# Shaping a minibinder against flavorubredoxin

The target is anaerobic nitric oxide reductase flavorubredoxin from Clostridiaceae, in a sequence that may represent just one domain. Its site consists mostly of two cysteine-bearing loops, rich in valine, leucine and glycine, with an aspartate and a glutamine alongside.

Target sequence: MDPAGYEVVPEAPSPIPSESATPMNTEMPTYVCTVCGYVYDPVAGDPDNGVDPGTPWEEVPSDWTCPLCGVGKDQFEQN

Starting 94-residue minibinder: SEEAEVEEWIRALKSGEGKEFYRRQVERAKRSERGRRRFMRVLRGMTRRLYEEGKLSESIKRFLRILFRMLMENRFTEEDQREAERLLDEIANE

Backbone model:
Amino acid sequence: MDPAGYEVVPEAPSPIPSESATPMNTEMPTYVCTVCGYVYDPVAGDPDNGVDPGTPWEEVPSDWTCPLCGVGKDQFEQN
Amino acid sequence: SEEAEVEEWIRALKSGEGKEFYRRQVERAKRSERGRRRFMRVLRGMTRRLYEEGKLSESIKRFLRILFRMLMENRFTEEDQREAERLLDEIANE
Repeated sequence: MDPAGYEVVPEAPSPIPSESATPMNTEMPTYVCTVCGYVYDPVAGDPDNGVDPGTPWEEVPSDWTCPLCGVGKDQFEQN
Repeated sequence: SEEAEVEEWIRALKSGEGKEFYRRQVERAKRSERGRRRFMRVLRGMTRRLYEEGKLSESIKRFLRILFRMLMENRFTEEDQREAERLLDEIANE
């Protein structure tokens, strides 16, 4: 039994490299379908249609269509 | 068939009789969950067809937004229904 593994004390981030990494403004905004109002949320993705959670908009395949109304990415606008 | 209803919707958007067809579809959606789900599938088919043909005008998009909202929320306010019918007039005059 190794108690060391528990110590658990997840440290503060390393002070050296990127303690000042981009704050909370990581670049995963949502996009809204201007035709039907469906919101693409990168955190949730669209896994039923092959877009895994965590997929940023620019990585969503160009042939992906809105799961509600069927239009393409060109009808979406950043929220 | 749902394809036939998509064709009927597209014709209805272009004619002065679109309101009567629209009202019939809304009444079906109000009467049953099956009718509501069918209406959403048919709207999706029409939307996809118009999108692929490059025919999604701004008025058509506004109309679709109201319809999808009413159907997804299962809520048919008089205000939304009047605006949808106003947009049908606008679409028919384009």

Every structure and outcome here is a computer prediction, with no binding measured.

The starting binder meets the site with its third and fourth helices. From helix 3, Arg44 and Thr47 lie against the target loop carrying Leu68 and Cys69, while Tyr51 reaches the target's Asp74 and Gln75. Helix 4 brings Lys61, Leu64 and Arg65 to the target's Val35. Further along, Phe68 spans the target's Cys36 and Cys69, and Met72 touches its Leu68.

Each round makes one or more swaps in the running best. Residues belong to the binder unless identified as the target's.

## 1. What does R65Y do?

Predicted affinity increases, and the R65Y design becomes the running best. On helix 4, Arg65 makes a backbone-to-backbone hydrogen bond with the target's Val35 and rests against its Cys36 and Gly37. Tyrosine keeps all of this and adds packing against that valine. A flat, rigid ring may cover this patch of small residues better than a flexible, charged chain.

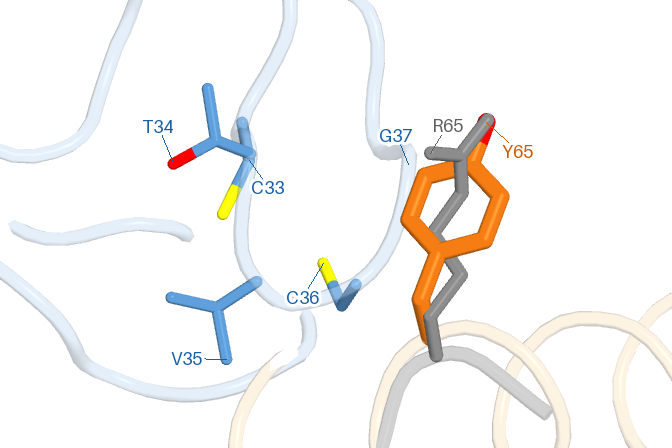
R65Y, with the old side chain in gray, the new one in orange and target residues Cys33 to Gly37 in blue. The close-ups each come from a single predicted structure, whose polar contacts are dashed; the description keeps to bonds found in a majority of the models.

## 2. How does L56I fare?

The swap sharply decreases predicted affinity. Leu56, in the loop between helices 3 and 4, only grazes the target's Val35 and Val71, and isoleucine makes no lasting contact. So small a loss hardly explains the result. Isoleucine branches closer to the backbone, which might disturb the loop.

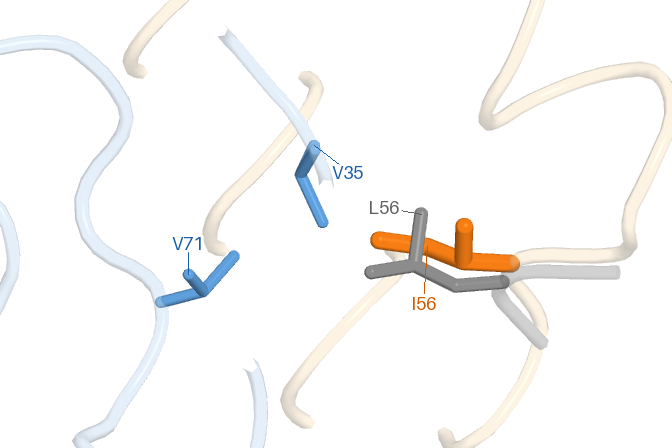
L56I beside the target's Val35 and Val71.

## 3. What comes of R44W, T47L, Y65T and M72F together?

Predicted affinity decreases steeply, and the binder can no longer be placed reliably. In the running best, Arg44 hydrogen-bonds to the backbone of the target's Pro67 and, with Thr47 and Met72, covers the target's Leu68 and Cys69. Bulkier side chains may crowd that loop, while Y65T removes the ring from the other one. No single swap can be blamed.

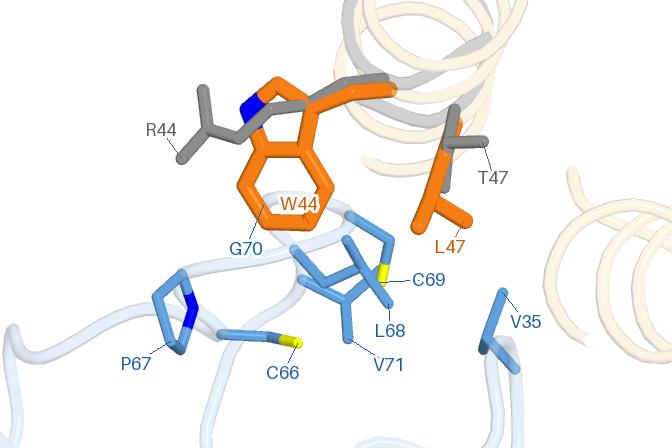
R44W and T47L, laid onto the earlier design's pose, near target residues Val35 and Cys66 to Val71.

## 4. What happens with T47S and K55E?

Predicted affinity holds about level, so the running best stays. On helix 3, Ser47 trades threonine's packing against the target's Cys69 for a hydrogen bond to that residue's backbone. Loop position 55 has no consistent contact with either charge. Elsewhere, Arg44 loses its bond to the target's Pro67, and Phe68 loses touch with the target's Leu68. Gains and losses may cancel.

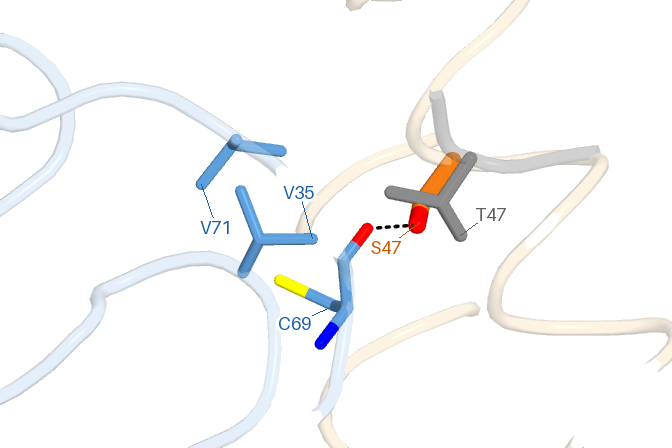
T47S with the target's Val35, Cys69 and Val71.

## 5. Where do R44Q, Y51F, K61F and L64F lead?

They bring a large decrease in predicted affinity, with no dependable bound arrangement. Tyr51 normally hydrogen-bonds to the target's Asp74 and Gly72 backbone, and Lys61 to the target's Gln75. Phenylalanine side chains cannot make such bonds. That is a plausible cause, though shortening Arg44 or enlarging Leu64 against the target's Val35 could also contribute.

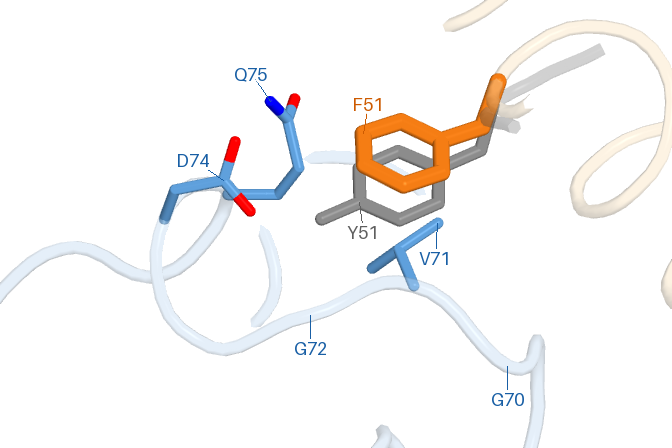
Y51F, overlaid on the earlier design's pose, near the target's Gly72, Asp74 and Gln75.

## 6. What is the effect of K14R?

Predicted affinity is essentially unchanged, and the swap is left behind. Neither lysine nor arginine at this helix 1 position makes steady contact with the target, and both carry a positive charge.

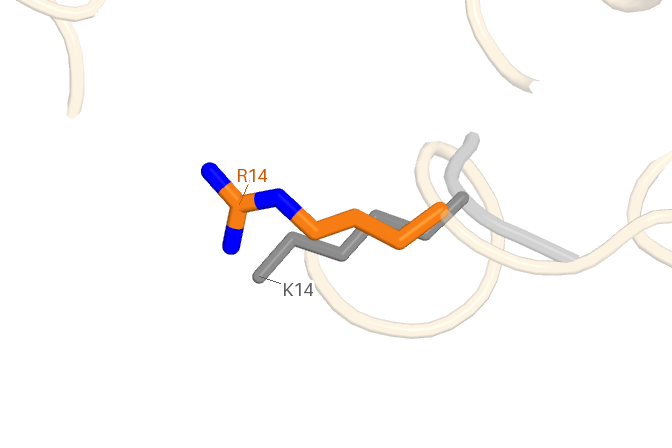
K14R, with no target residue close enough to draw.

## 7. How do R44Q and Y65Q play out?

The pair decreases predicted affinity greatly, leaving the binder's placement uncertain. Glutamine lacks the reach and charge of Arg44, which bonds to the target's Pro67 backbone. It also lacks the broad face that Tyr65 offers the target's Val35 to Gly37. The hold on both loops may suffer at once.

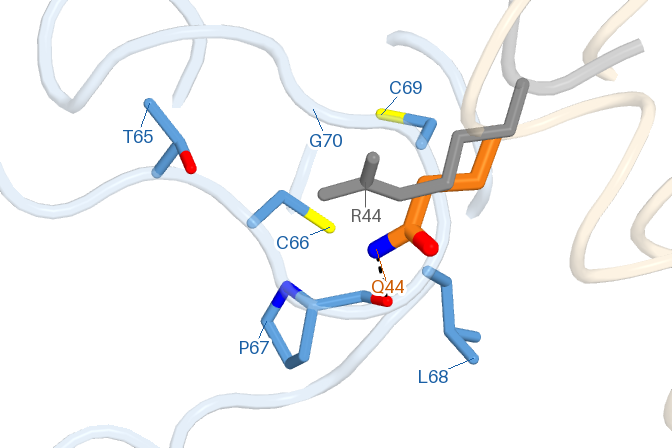
R44Q beside target residues Thr65 to Gly70.

## 8. What about Y51R, K61R, Y65R and F68H?

A steep decrease in predicted affinity follows, and no clear docking emerges. Tyr51, Tyr65 and Phe68 cover target valines, glycines and cysteines, surfaces that probably suit their rings better than more polar replacements. K61R also alters the partner of the target's Gln75. The starting design docks with Arg65, so that reversal alone is unlikely to explain the result.

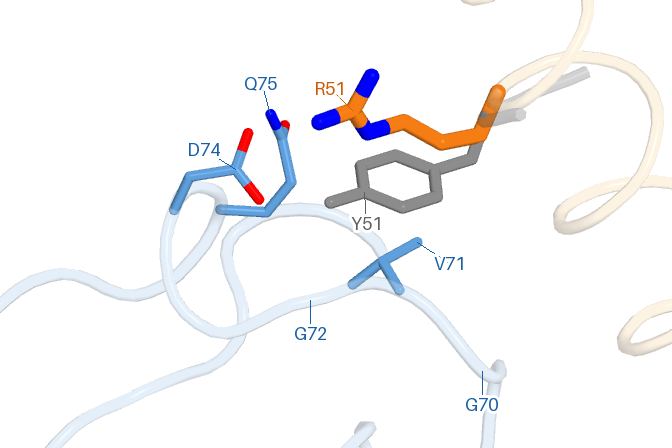
Y51R, placed on the earlier design's pose, near the target's Val71, Asp74 and Gln75.

## 9. How does the design respond to L56T?

Its predicted affinity decreases sharply, and its position on the target becomes unclear. Leucine's faint contacts with the target's Val35 and Val71 again explain little. Threonine and isoleucine differ in polarity but both branch next to the backbone, suggesting that leucine's shape helps this loop position the two contact helices.

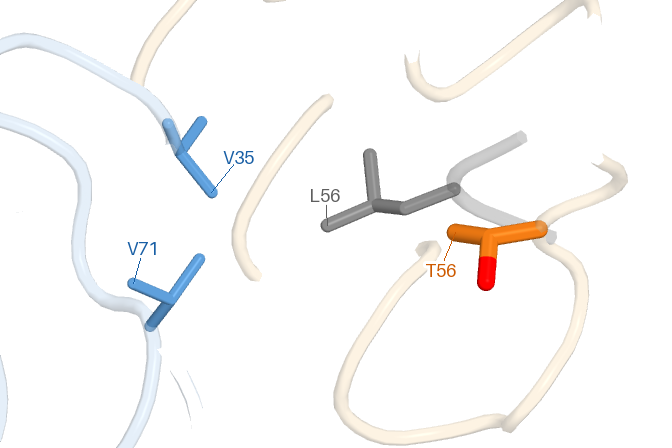
L56T next to the target's Val35 and Val71.

## 10. What follows from T47F, R48H, K61N and Y65V?

Predicted affinity decreases by a wide margin, with no trustworthy model of the complex. Thr47 and Arg48 sit against the target's Cys69 and Gly70 respectively, where rings may fit poorly. The shorter Asn61 may miss the target's Gln75, and Val65 offers less surface than tyrosine. These possibilities cannot be separated here.

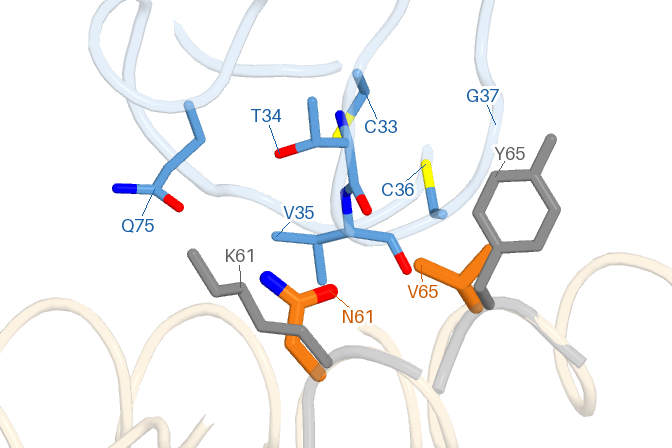
Y65V and K61N, laid onto the earlier design's pose, with target residues Cys33 to Gly37 and Gln75.

## 11. What do W9F, F39L, Q81K and E94Q do?

Together they increase predicted affinity, and all four enter the running best. They lie in helix 1, helix 3, helix 5 and the chain's end, and none touches the target steadily before or after. Phe68 even loses its contact with the target's Leu68, so the interface does not explain the gain. Altered packing within the binder or its more positive charge might contribute.

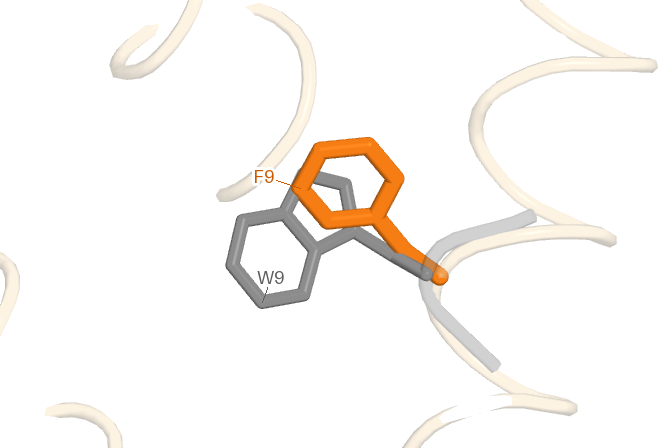
W9F, with no target residue near enough to show.

## 12. How do Y51D and L64Y fare?

Predicted affinity decreases heavily, and the binder finds no convincing position. Aspartate removes the Tyr51 ring and would put a negative charge near the target's Asp74, inviting repulsion. Tyrosine may also be too large for the spot where Leu64 meets the target's Val35.

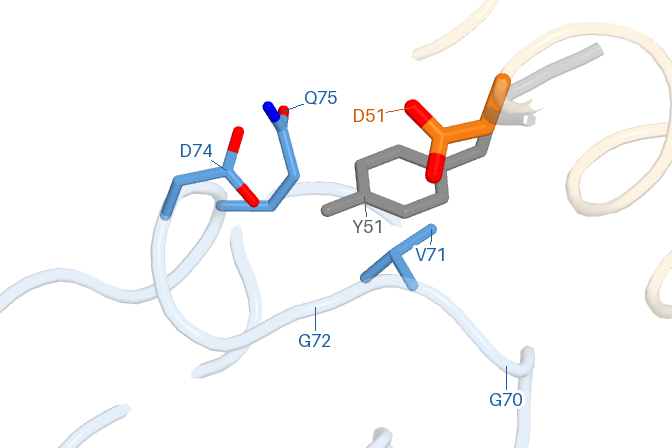
Y51D, superimposed on the earlier design's pose, near the target's Gly72, Asp74 and Gln75.

## 13. What happens with R48W, L56K, Y65L and R69E?

The result is a large decrease in predicted affinity, with the binding geometry unresolved. In the running best, Arg48 hydrogen-bonds to the target's Gly70 backbone, and Arg69 brushes the target's Cys36 and Gly37. Backbone oxygens generally suit arginine better than glutamate. The set also replaces the sensitive Leu56 and the Tyr65 ring, so several causes are possible.

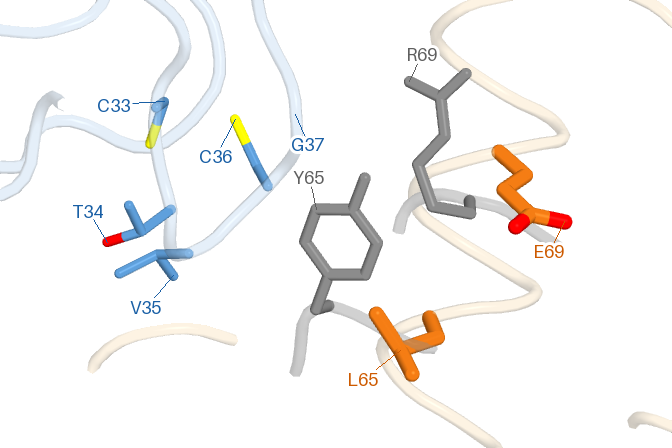
Y65L and R69E alongside target residues Cys33 to Gly37.

## 14. Where do R28K and Y65N take the design?

They decrease its predicted affinity substantially. Asn65 keeps the backbone bond and packing with the target's Val35 and adds another hydrogen bond there, but no longer covers the target's Cys36 and Gly37. Position 28, on helix 2, has no steady contact either way. Coverage seems to matter more than the extra bond, although an effect of R28K cannot be excluded.

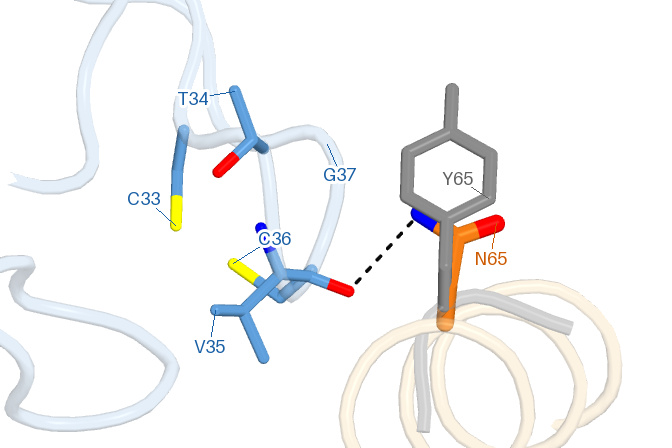
Y65N with target residues Cys33 to Gly37.

## 15. What comes of pairing M40L with T47S?

Predicted affinity increases, and both helix 3 swaps join the running best. Position 40 makes no regular target contact before or after, and Ser47 rests against the target's Cys69 as threonine does. Phe68 gains contact with the target's Val35, while Tyr51 loses its bond to the target's Gly72 backbone. The helices may be settling a little differently. The level result with T47S in round 4 hints at a role for Leu40, but neither swap is tested alone.

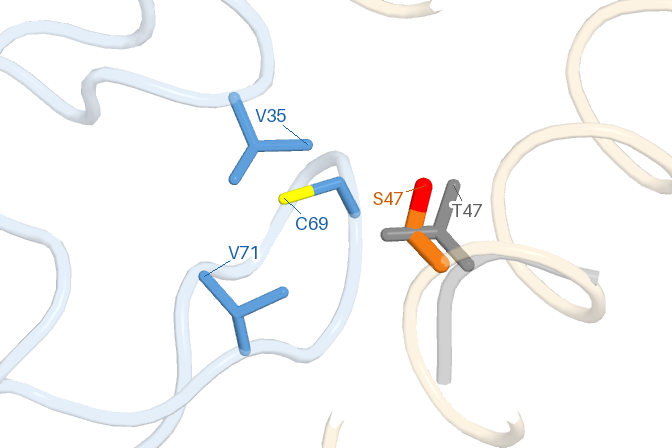
T47S near the target's Val35, Cys69 and Val71.

## 16. What does Y51Q change?

It decreases predicted affinity sharply. Gln51 keeps the hydrogen bond to the target's Asp74 and restores the one to its Gly72 backbone. Yet where tyrosine lies across the target's Val71, Gly72, Asp74 and Gln75, glutamine packs against only the valine. Arg69 also loses contact with the target's Gly37. This single swap suggests that hydrogen bonds cannot replace the ring's broad coverage.

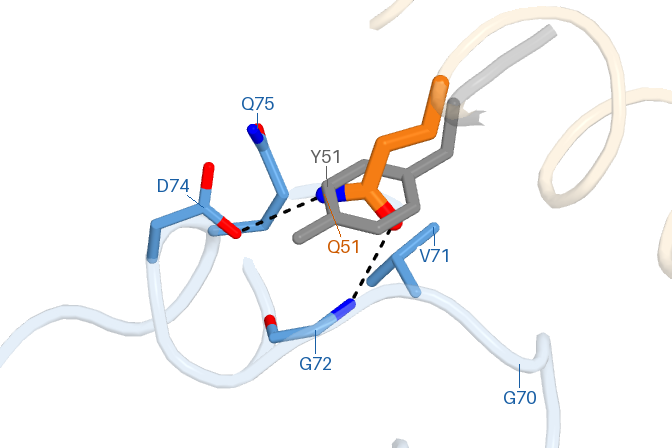
Y51Q beside the target's Val71, Gly72, Asp74 and Gln75.

## 17. How do Y51K, L64M, Y65Q and F68Y play out?

Predicted affinity decreases greatly, and the complex cannot be modelled with confidence. Both interface tyrosines give way to flexible polar chains, and methionine replaces the leucine against the target's Val35. F68Y adds a hydroxyl near the target's Val35, Cys36 and Cys69, where burying it could be costly. Any of these may contribute.

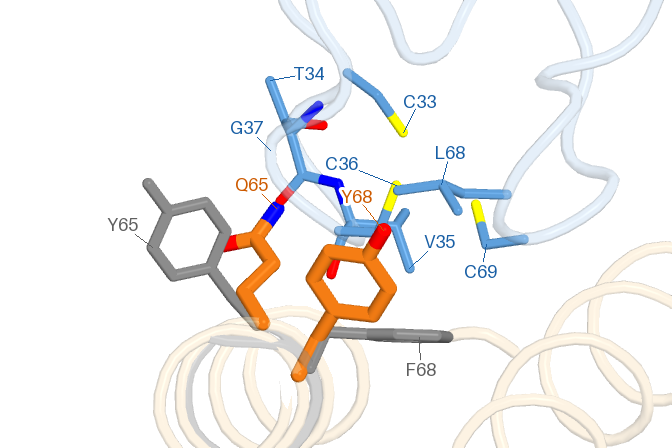
Y65Q and F68Y, laid onto the earlier design's pose, with target residues Cys33 to Gly37, Leu68 and Cys69.

## The best design and what this target wants

The best design comes from round 15 and carries W9F, F39L, M40L, T47S, R65Y, Q81K and E94Q. Its predicted affinity is far higher than the starting design's, and its interface is modelled with confidence.

Final sequence: SEEAEVEEFIRALKSGEGKEFYRRQVERAKRSERGRRRLLRVLRGMSRRLYEEGKLSESIKRFLYILFRMLMENRFTEEDKREAERLLDEIANQ

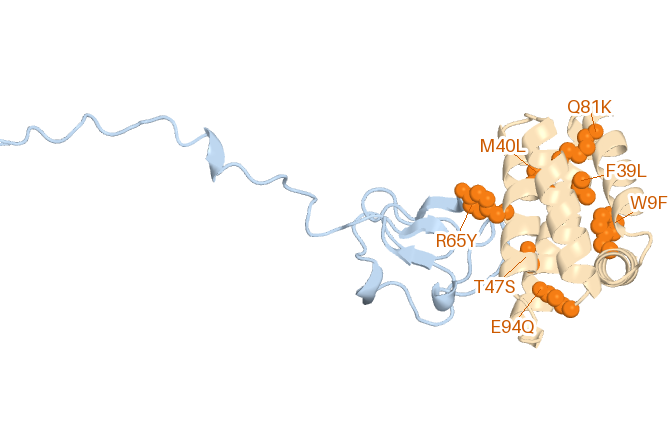
The final complex, with the target in pale blue, the binder in pale orange and side chains that differ from the start as orange spheres.

The predictions favor aromatic rings spread over the target's small loop residues. The clearest cases are Tyr51, which combines broad packing with a hydrogen bond to the target's Asp74, and Tyr65, which covers the target's Val35 to Gly37. Phe68 bridges the two loops, supported by nonpolar Leu64 and Met72, while a small serine or threonine at position 47 fits against the target's Cys69.

Long, positive side chains supply further hydrogen bonds: Arg44 to the backbone of the target's Cys66, Pro67 and Leu68, Arg69 to the target's Cys36 backbone, and Lys61 to the target's Gln75. Apart from the two tyrosines, all these positions change only in combinations, so their individual needs are less certain.

The predictions also favor keeping Leu56 despite its slight contact, and leave room for gains away from the interface. They weigh against trading the tyrosines for polar chains, even ones that add a hydrogen bond, and against replacing several contact residues at once, which sharply decreases predicted affinity every time it is tried here.